Biochemist: The target is redox-active disulfide protein 2 from Planctomycetia, possibly one domain of it: MAKIQVLGTGCSKCGYLLKNAEAVVEERQAGDTVEKVDDIMEVLEFNPSALPALAIDGKVVSVGTVPSPTEIHQLIDQSNQRENL

The starting binder is a nanobody: QVQLQESGGGLVQPGGSLRLSCIASGRTSSLLFMGWFRQVPGKERTFVSGILRDDDSTYYVNSVKGRFTISRDRAKNTVYLQMNSLKPEDTAVYYCAAIDRINEDMYWGQGTQVTVSS

Modelled complex:
Amino acid sequence: MAKIQVLGTGCSKCGYLLKNAEAVVEERQAGDTVEKVDDIMEVLEFNPSALPALAIDGKVVSVGTVPSPTEIHQLIDQSNQRENL
Amino acid sequence: QVQLQESGGGLVQPGGSLRLSCIASGRTSSLLFMGWFRQVPGKERTFVSGILRDDDSTYYVNSVKGRFTISRDRAKNTVYLQMNSLKPEDTAVYYCAAIDRINEDMYWGQGTQVTVSS
């Protein structure tokens, strides 16, 4: 179960990223959650080097791109592997 | 397109002060945010301070609160970072950054070195 956070200030790229993350969460049916973080101060607290950004459980895993649903699946899988140690 | 140019870096003793400036040029009307990041060699670039253009709200990382003050000159599209009570851990390359509200592009300056050493 992962908390997925979409970081951005509401641009069109942020909207596409959110839609992709929502589709992945729906496909996985694993109890994952997606939230949008669009307040600039909250976004900056993640210390992203570019926007939009994707974080999983508070850790930034993608910046400056809109990962595909396939790439988001992989990012979630990679995050889960680290936590299984 | 937005261009950012920093100035004001240098060498200063602990407890000293420096004032950084960043001039923005180009298509600046859609900028939401201007601010400063810093980078120590071998580490990632981290947020220092910023200001929102709409209402001049200011933000600071905890380690600089009370020592650094961000301000801007609206007529000159310039942001200043007044750095007081400088410590050796403030040594870094300081980058001006800007964020465009419309397309969320982040723009970066070339960087200016700040060195705090006795």

How does it sit?

Structural biologist: It has no reliable placement. Every structure and outcome here comes from computational prediction, not from an assay. Numbering runs sequentially along each chain, without an antibody scheme, and each design is compared with the parent, the best so far.

Biochemist: Should I prioritize the binder changes L52G and I102P?

Structural biologist: Neither position, in CDR2 and CDR3 respectively, has assignable contacts. There's no particular reason to: predicted binding is unchanged, and the placement stays uncertain.

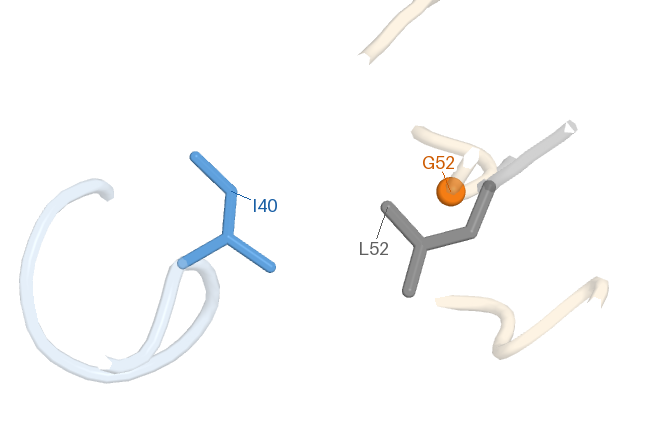
Binder change L52G near target I40, with the old side chain gray, the new orange and target residues blue. The close-ups each come from a single predicted structure, whose polar contacts are dashed; the discussion ignores those that don't recur across predictions.

Biochemist: Are I102E and M106K, both in CDR3, favourable?

Structural biologist: Their starting contacts are also unknown. The pair is predicted to be unfavourable, with no dependable structure to explain why.

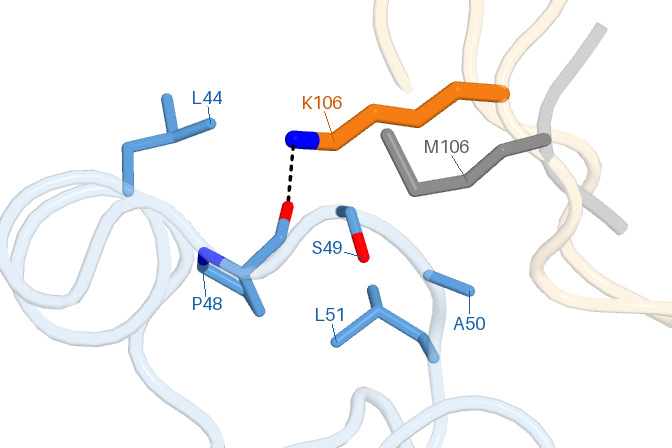
M106K near target L44, P48, S49, A50 and L51.

Biochemist: Will S30I with F33V bind worse?

Structural biologist: These CDR1 residues start without defined partners. Predicted binding is far better, making this the parent. The binder now settles, with V33 against target helix residues M41 and L44, while its I30 makes no lasting contact. The smaller valine may let that hydrophobic patch approach, though neither change is tested alone.

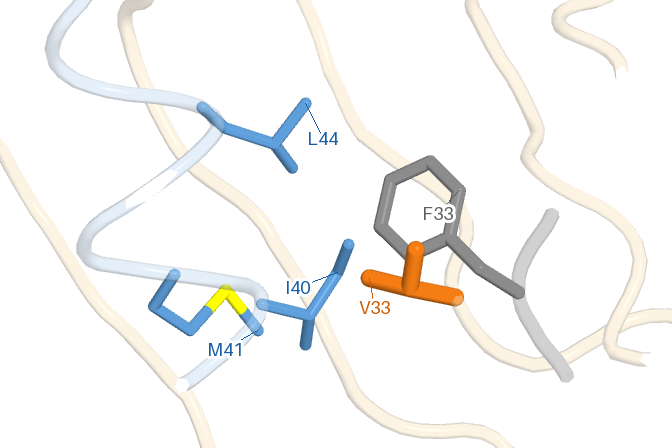
F33V beside target I40, M41 and L44.

Biochemist: Does G50L with E104Y deserve priority?

Structural biologist: G50, in CDR2, grazes target M41. E104, in CDR3, lies against target G8, T9 and L51 and hydrogen-bonds to T9. Deprioritize it: predicted binding falls sharply and the placement becomes unreliable. Crowding at 50 or lost hydrogen bonds could be responsible.

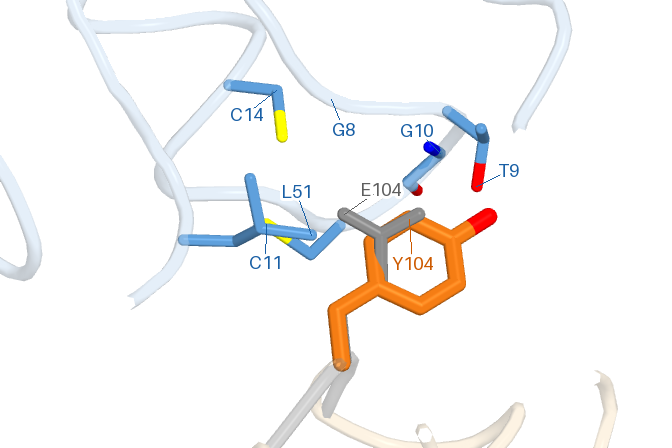
E104Y laid onto the parent's pose, near target G8, T9, C11 and L51.

Biochemist: Is L32I with E104M favourable?

Structural biologist: L32, in CDR1, rests on target I40, and E104 holds target T9. The prediction is neutral. I32 loses steady contact, M104 meets target T9, C11 and L51, and binder M106 gains target P48. Gains and losses may cancel.

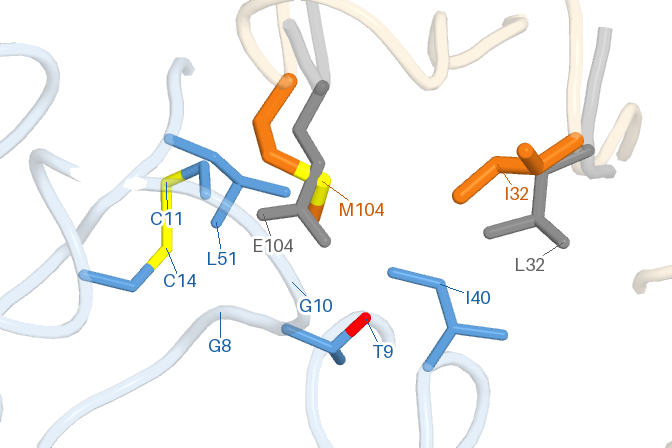
E104M and L32I with target T9, C11, I40 and L51.

Biochemist: Do S57R and Y59R in CDR2 weaken binding?

Structural biologist: S57 skims target M41; Y59 contacts target M41 and hydrogen-bonds to E45. No, expected binding is about equal. R57 forms a salt bridge with target D39, and R59 with E45 while still touching M41. The cost of taking those charges out of water may offset the attraction.

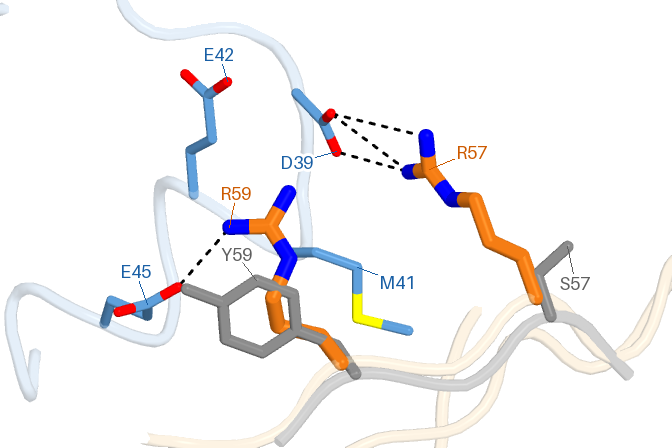
Y59R and S57R with target D39, M41 and E45.

Biochemist: Should I prioritize I51V with M106K?

Structural biologist: I51, in CDR2, brushes target M41, and M106 sits against target S49 and A50. No, predicted binding drops steeply, leaving no settled placement. Lysine's charge may suit that uncharged loop poorly, though I51V could contribute.

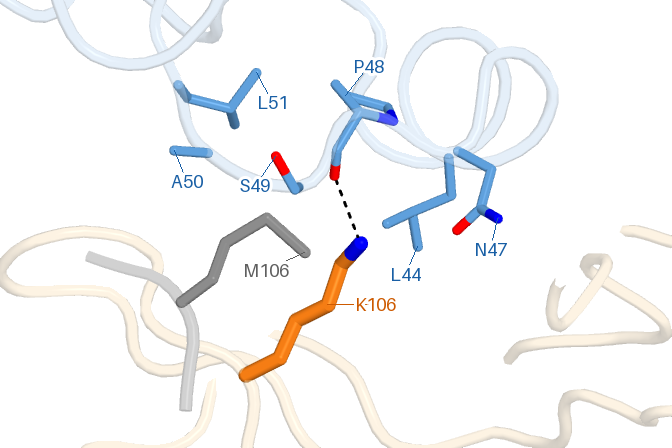
M106K beside target P48, S49, A50 and L51.

Biochemist: Is G50L favourable alongside E104R?

Structural biologist: Again, G50 just reaches target M41, and E104 hydrogen-bonds to target T9. The prediction is strongly unfavourable, with no trustworthy pose. Both G50L designs fare badly, hinting that leucine lacks room, but both also replace E104.

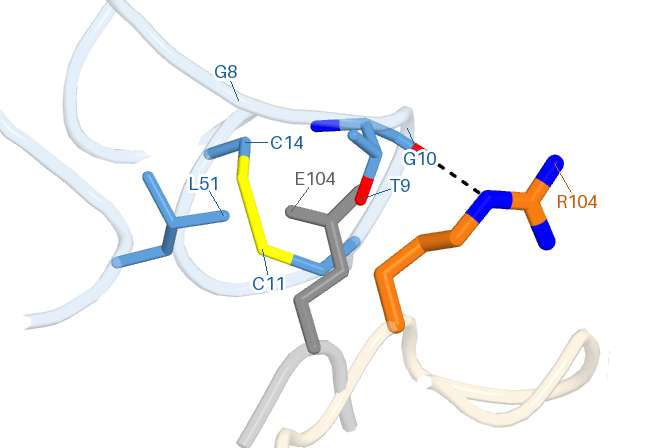
E104R near target G8, T9, C11 and L51.

Biochemist: Will E104M alone bind worse?

Structural biologist: It removes the glutamate touching target G8, T9 and L51. No, it is predicted to bind better, and becomes the parent. M104 nestles against target C11 and L51, where a flexible nonpolar chain apparently outweighs the lost hydrogen bonds. This suggests L32I cancels the benefit in the earlier pairing.

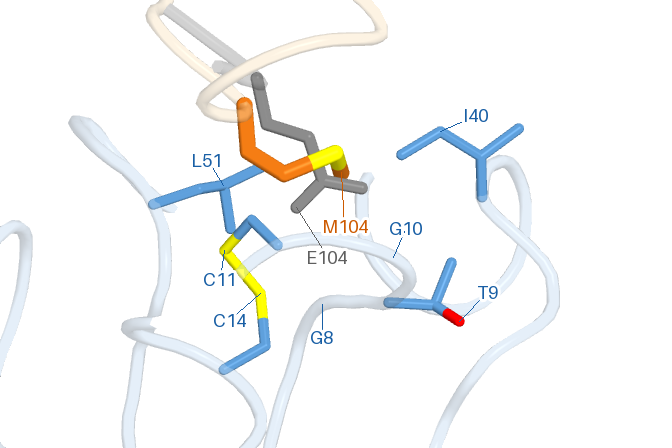
E104M with target T9, C11 and L51.

Biochemist: Is V33L with N103V worth prioritizing?

Structural biologist: V33 contacts target I40, M41 and L44; N103, in CDR3, grazes target C11. No, modelled binding falls greatly. L33 keeps only L44, V103 still grazes C11, and binder F47 and Y59 lose target E45. The longer leucine may push the helix away, although its effect isn't isolated.

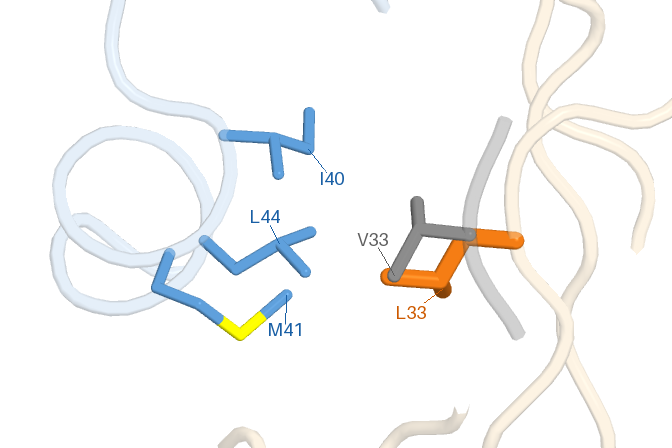
V33L beside target I40, M41 and L44.

Biochemist: Is N103M favourable?

Structural biologist: The asparagine makes only glancing contact with target C11. The change is predicted to be neutral. Methionine's contact is just as faint, so it probably buries little extra surface.

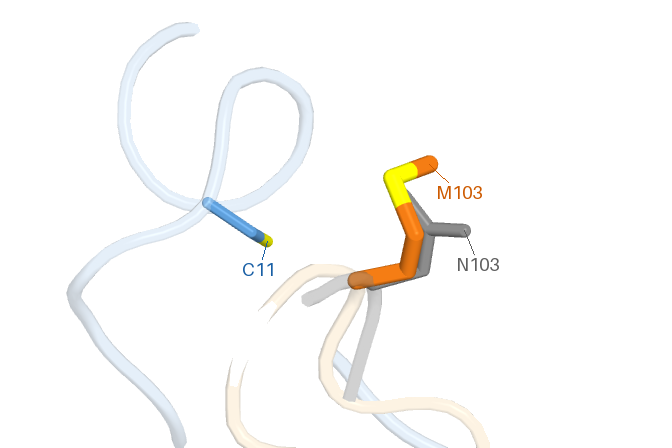
N103M near target C11.

Biochemist: Will Y59V with M106F bind worse?

Structural biologist: Y59 touches target M41 and hydrogen-bonds to E45; M106 now rests on target A50 and L51. Yes, far worse in the prediction. V59 keeps both neighbours but has no hydroxyl to bond with. F106 spreads across target P48 to L51, yet binder V33, F47 and I99 lose target M41, E45 and L51 respectively. The ring may shift the binder, or the missing hydrogen bond may loosen it.

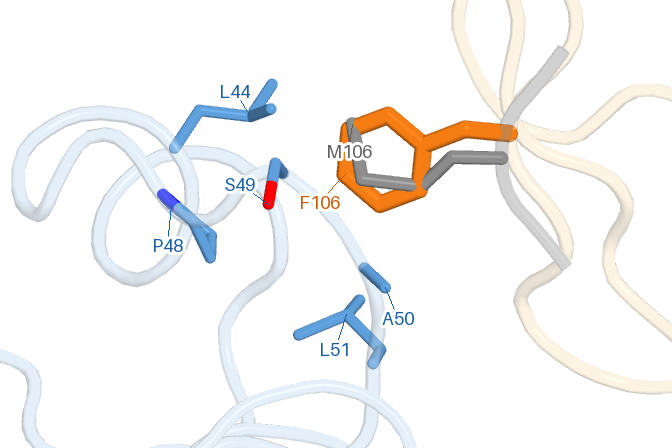
M106F with target P48, S49, A50 and L51.

Biochemist: Should L52V be a priority?

Structural biologist: L52 presses against target M41. No, predicted binding falls sharply. V52 scarcely reaches M41, and binder V33 loses target L44, although binder M104 gains target T9. Leucine's reach seems to help seat the helix. The earlier neutral design containing L52G has no established interface to lose.

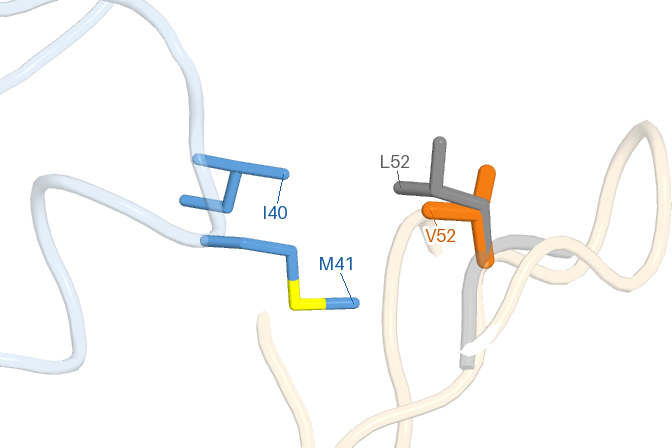
L52V beside target I40 and M41.

Biochemist: Are L32P and G50R favourable together?

Structural biologist: L32 leans on target I40, and G50 brushes target M41. They are predicted to be very unfavourable, and the placement turns uncertain. Proline might distort CDR1, and arginine might not fit where glycine does.

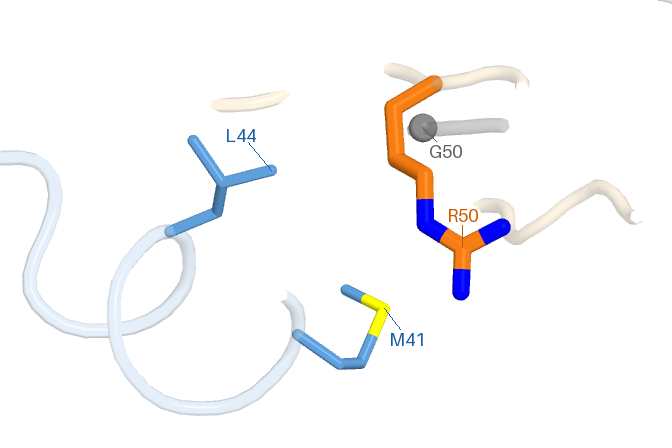
G50R near target M41 and L44.

Biochemist: Does S57F bind worse?

Structural biologist: S57 lightly touches target M41. No, about equally by prediction. Phenylalanine makes fuller contact with M41, and the contacts don't explain why that brings no gain.

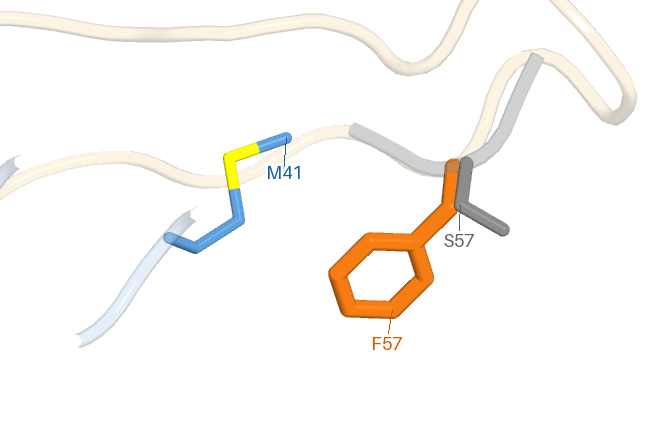
S57F beside target M41.

Biochemist: Should I prioritize I99V with N103T?

Structural biologist: I99, in CDR3, contacts target I40, L44 and L51, while N103 skims target C11. Yes, predicted binding rises, and this becomes the parent. V99 retains only I40, and T103 still skims C11. The contacts offer no clear explanation, and neither change can take sole credit.

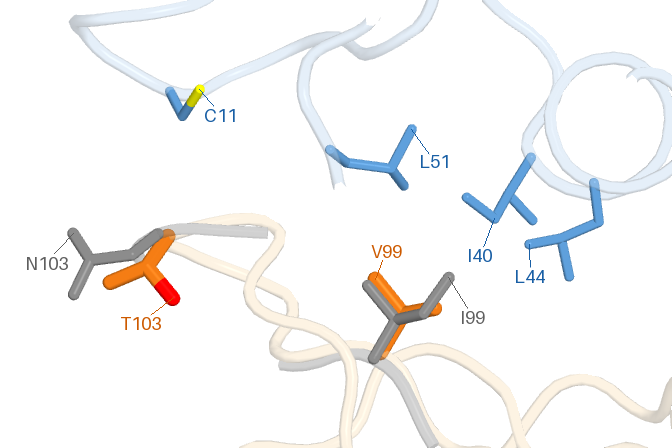
I99V and N103T with target C11, I40, L44 and L51.

Biochemist: Will I51F with L52Y bind worse?

Structural biologist: I51 grazes target M41, and L52 sits firmly against it. Yes, modelled binding is much weaker. F51 remains marginal; Y52 touches target I40 and M41 and hydrogen-bonds to D39, but binder V33 loses target L44. The added bulk may unseat the helix.

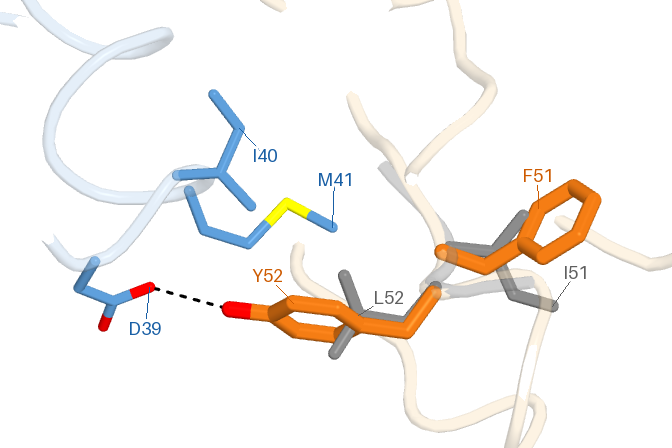
L52Y and I51F with target D39, I40 and M41.

Biochemist: Is D54S favourable?

Structural biologist: D54, in CDR2, has no consistent target partner. The prediction is neutral. Serine finds none either, probably because this position lies outside the interface.

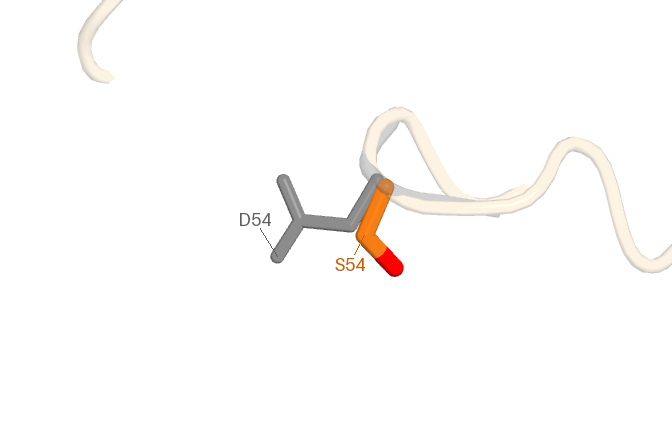
D54S, with no target residue close enough to draw.

Biochemist: Which design is best overall?

Structural biologist: The one carrying S30I, F33V, I99V, N103T and E104M. It has a confidently modelled interface and is predicted to bind far better than the start: QVQLQESGGGLVQPGGSLRLSCIASGRTSILLVMGWFRQVPGKERTFVSGILRDDDSTYYVNSVKGRFTISRDRAKNTVYLQMNSLKPEDTAVYYCAAVDRITMDMYWGQGTQVTVSS

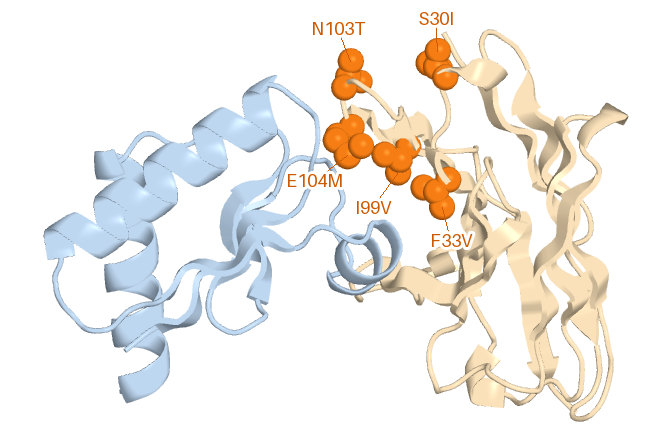
The final complex, with the target pale blue, the binder pale orange and side chains differing from the start as orange spheres.

Biochemist: What does this target want from a binder?

Structural biologist: The predictions favour closely fitted nonpolar side chains around target helix residues I40, M41 and L44: leucines at binder 32 and 52, and compact valines at 33 and 99. Binder Y59 adds packing and a hydrogen bond to target E45. Flexible methionines at binder 104 and 106 suit target loop residues C11, A50 and L51.

The binder's framework participates too. F37, F47 and V61 together cover target L44 and E45, T46 and the F47 backbone engage target N47, and W108 meets target S49.

The predictions argue against shortening binder L52. From paired changes only, they also discourage large residues at 33 or 50, proline at 32, aromatics at 51 and 52, valine at 59, and lysine or phenylalanine at 106. Extra salt bridges bring no predicted gain, and new contacts don't compensate for a disturbed fit against the helix.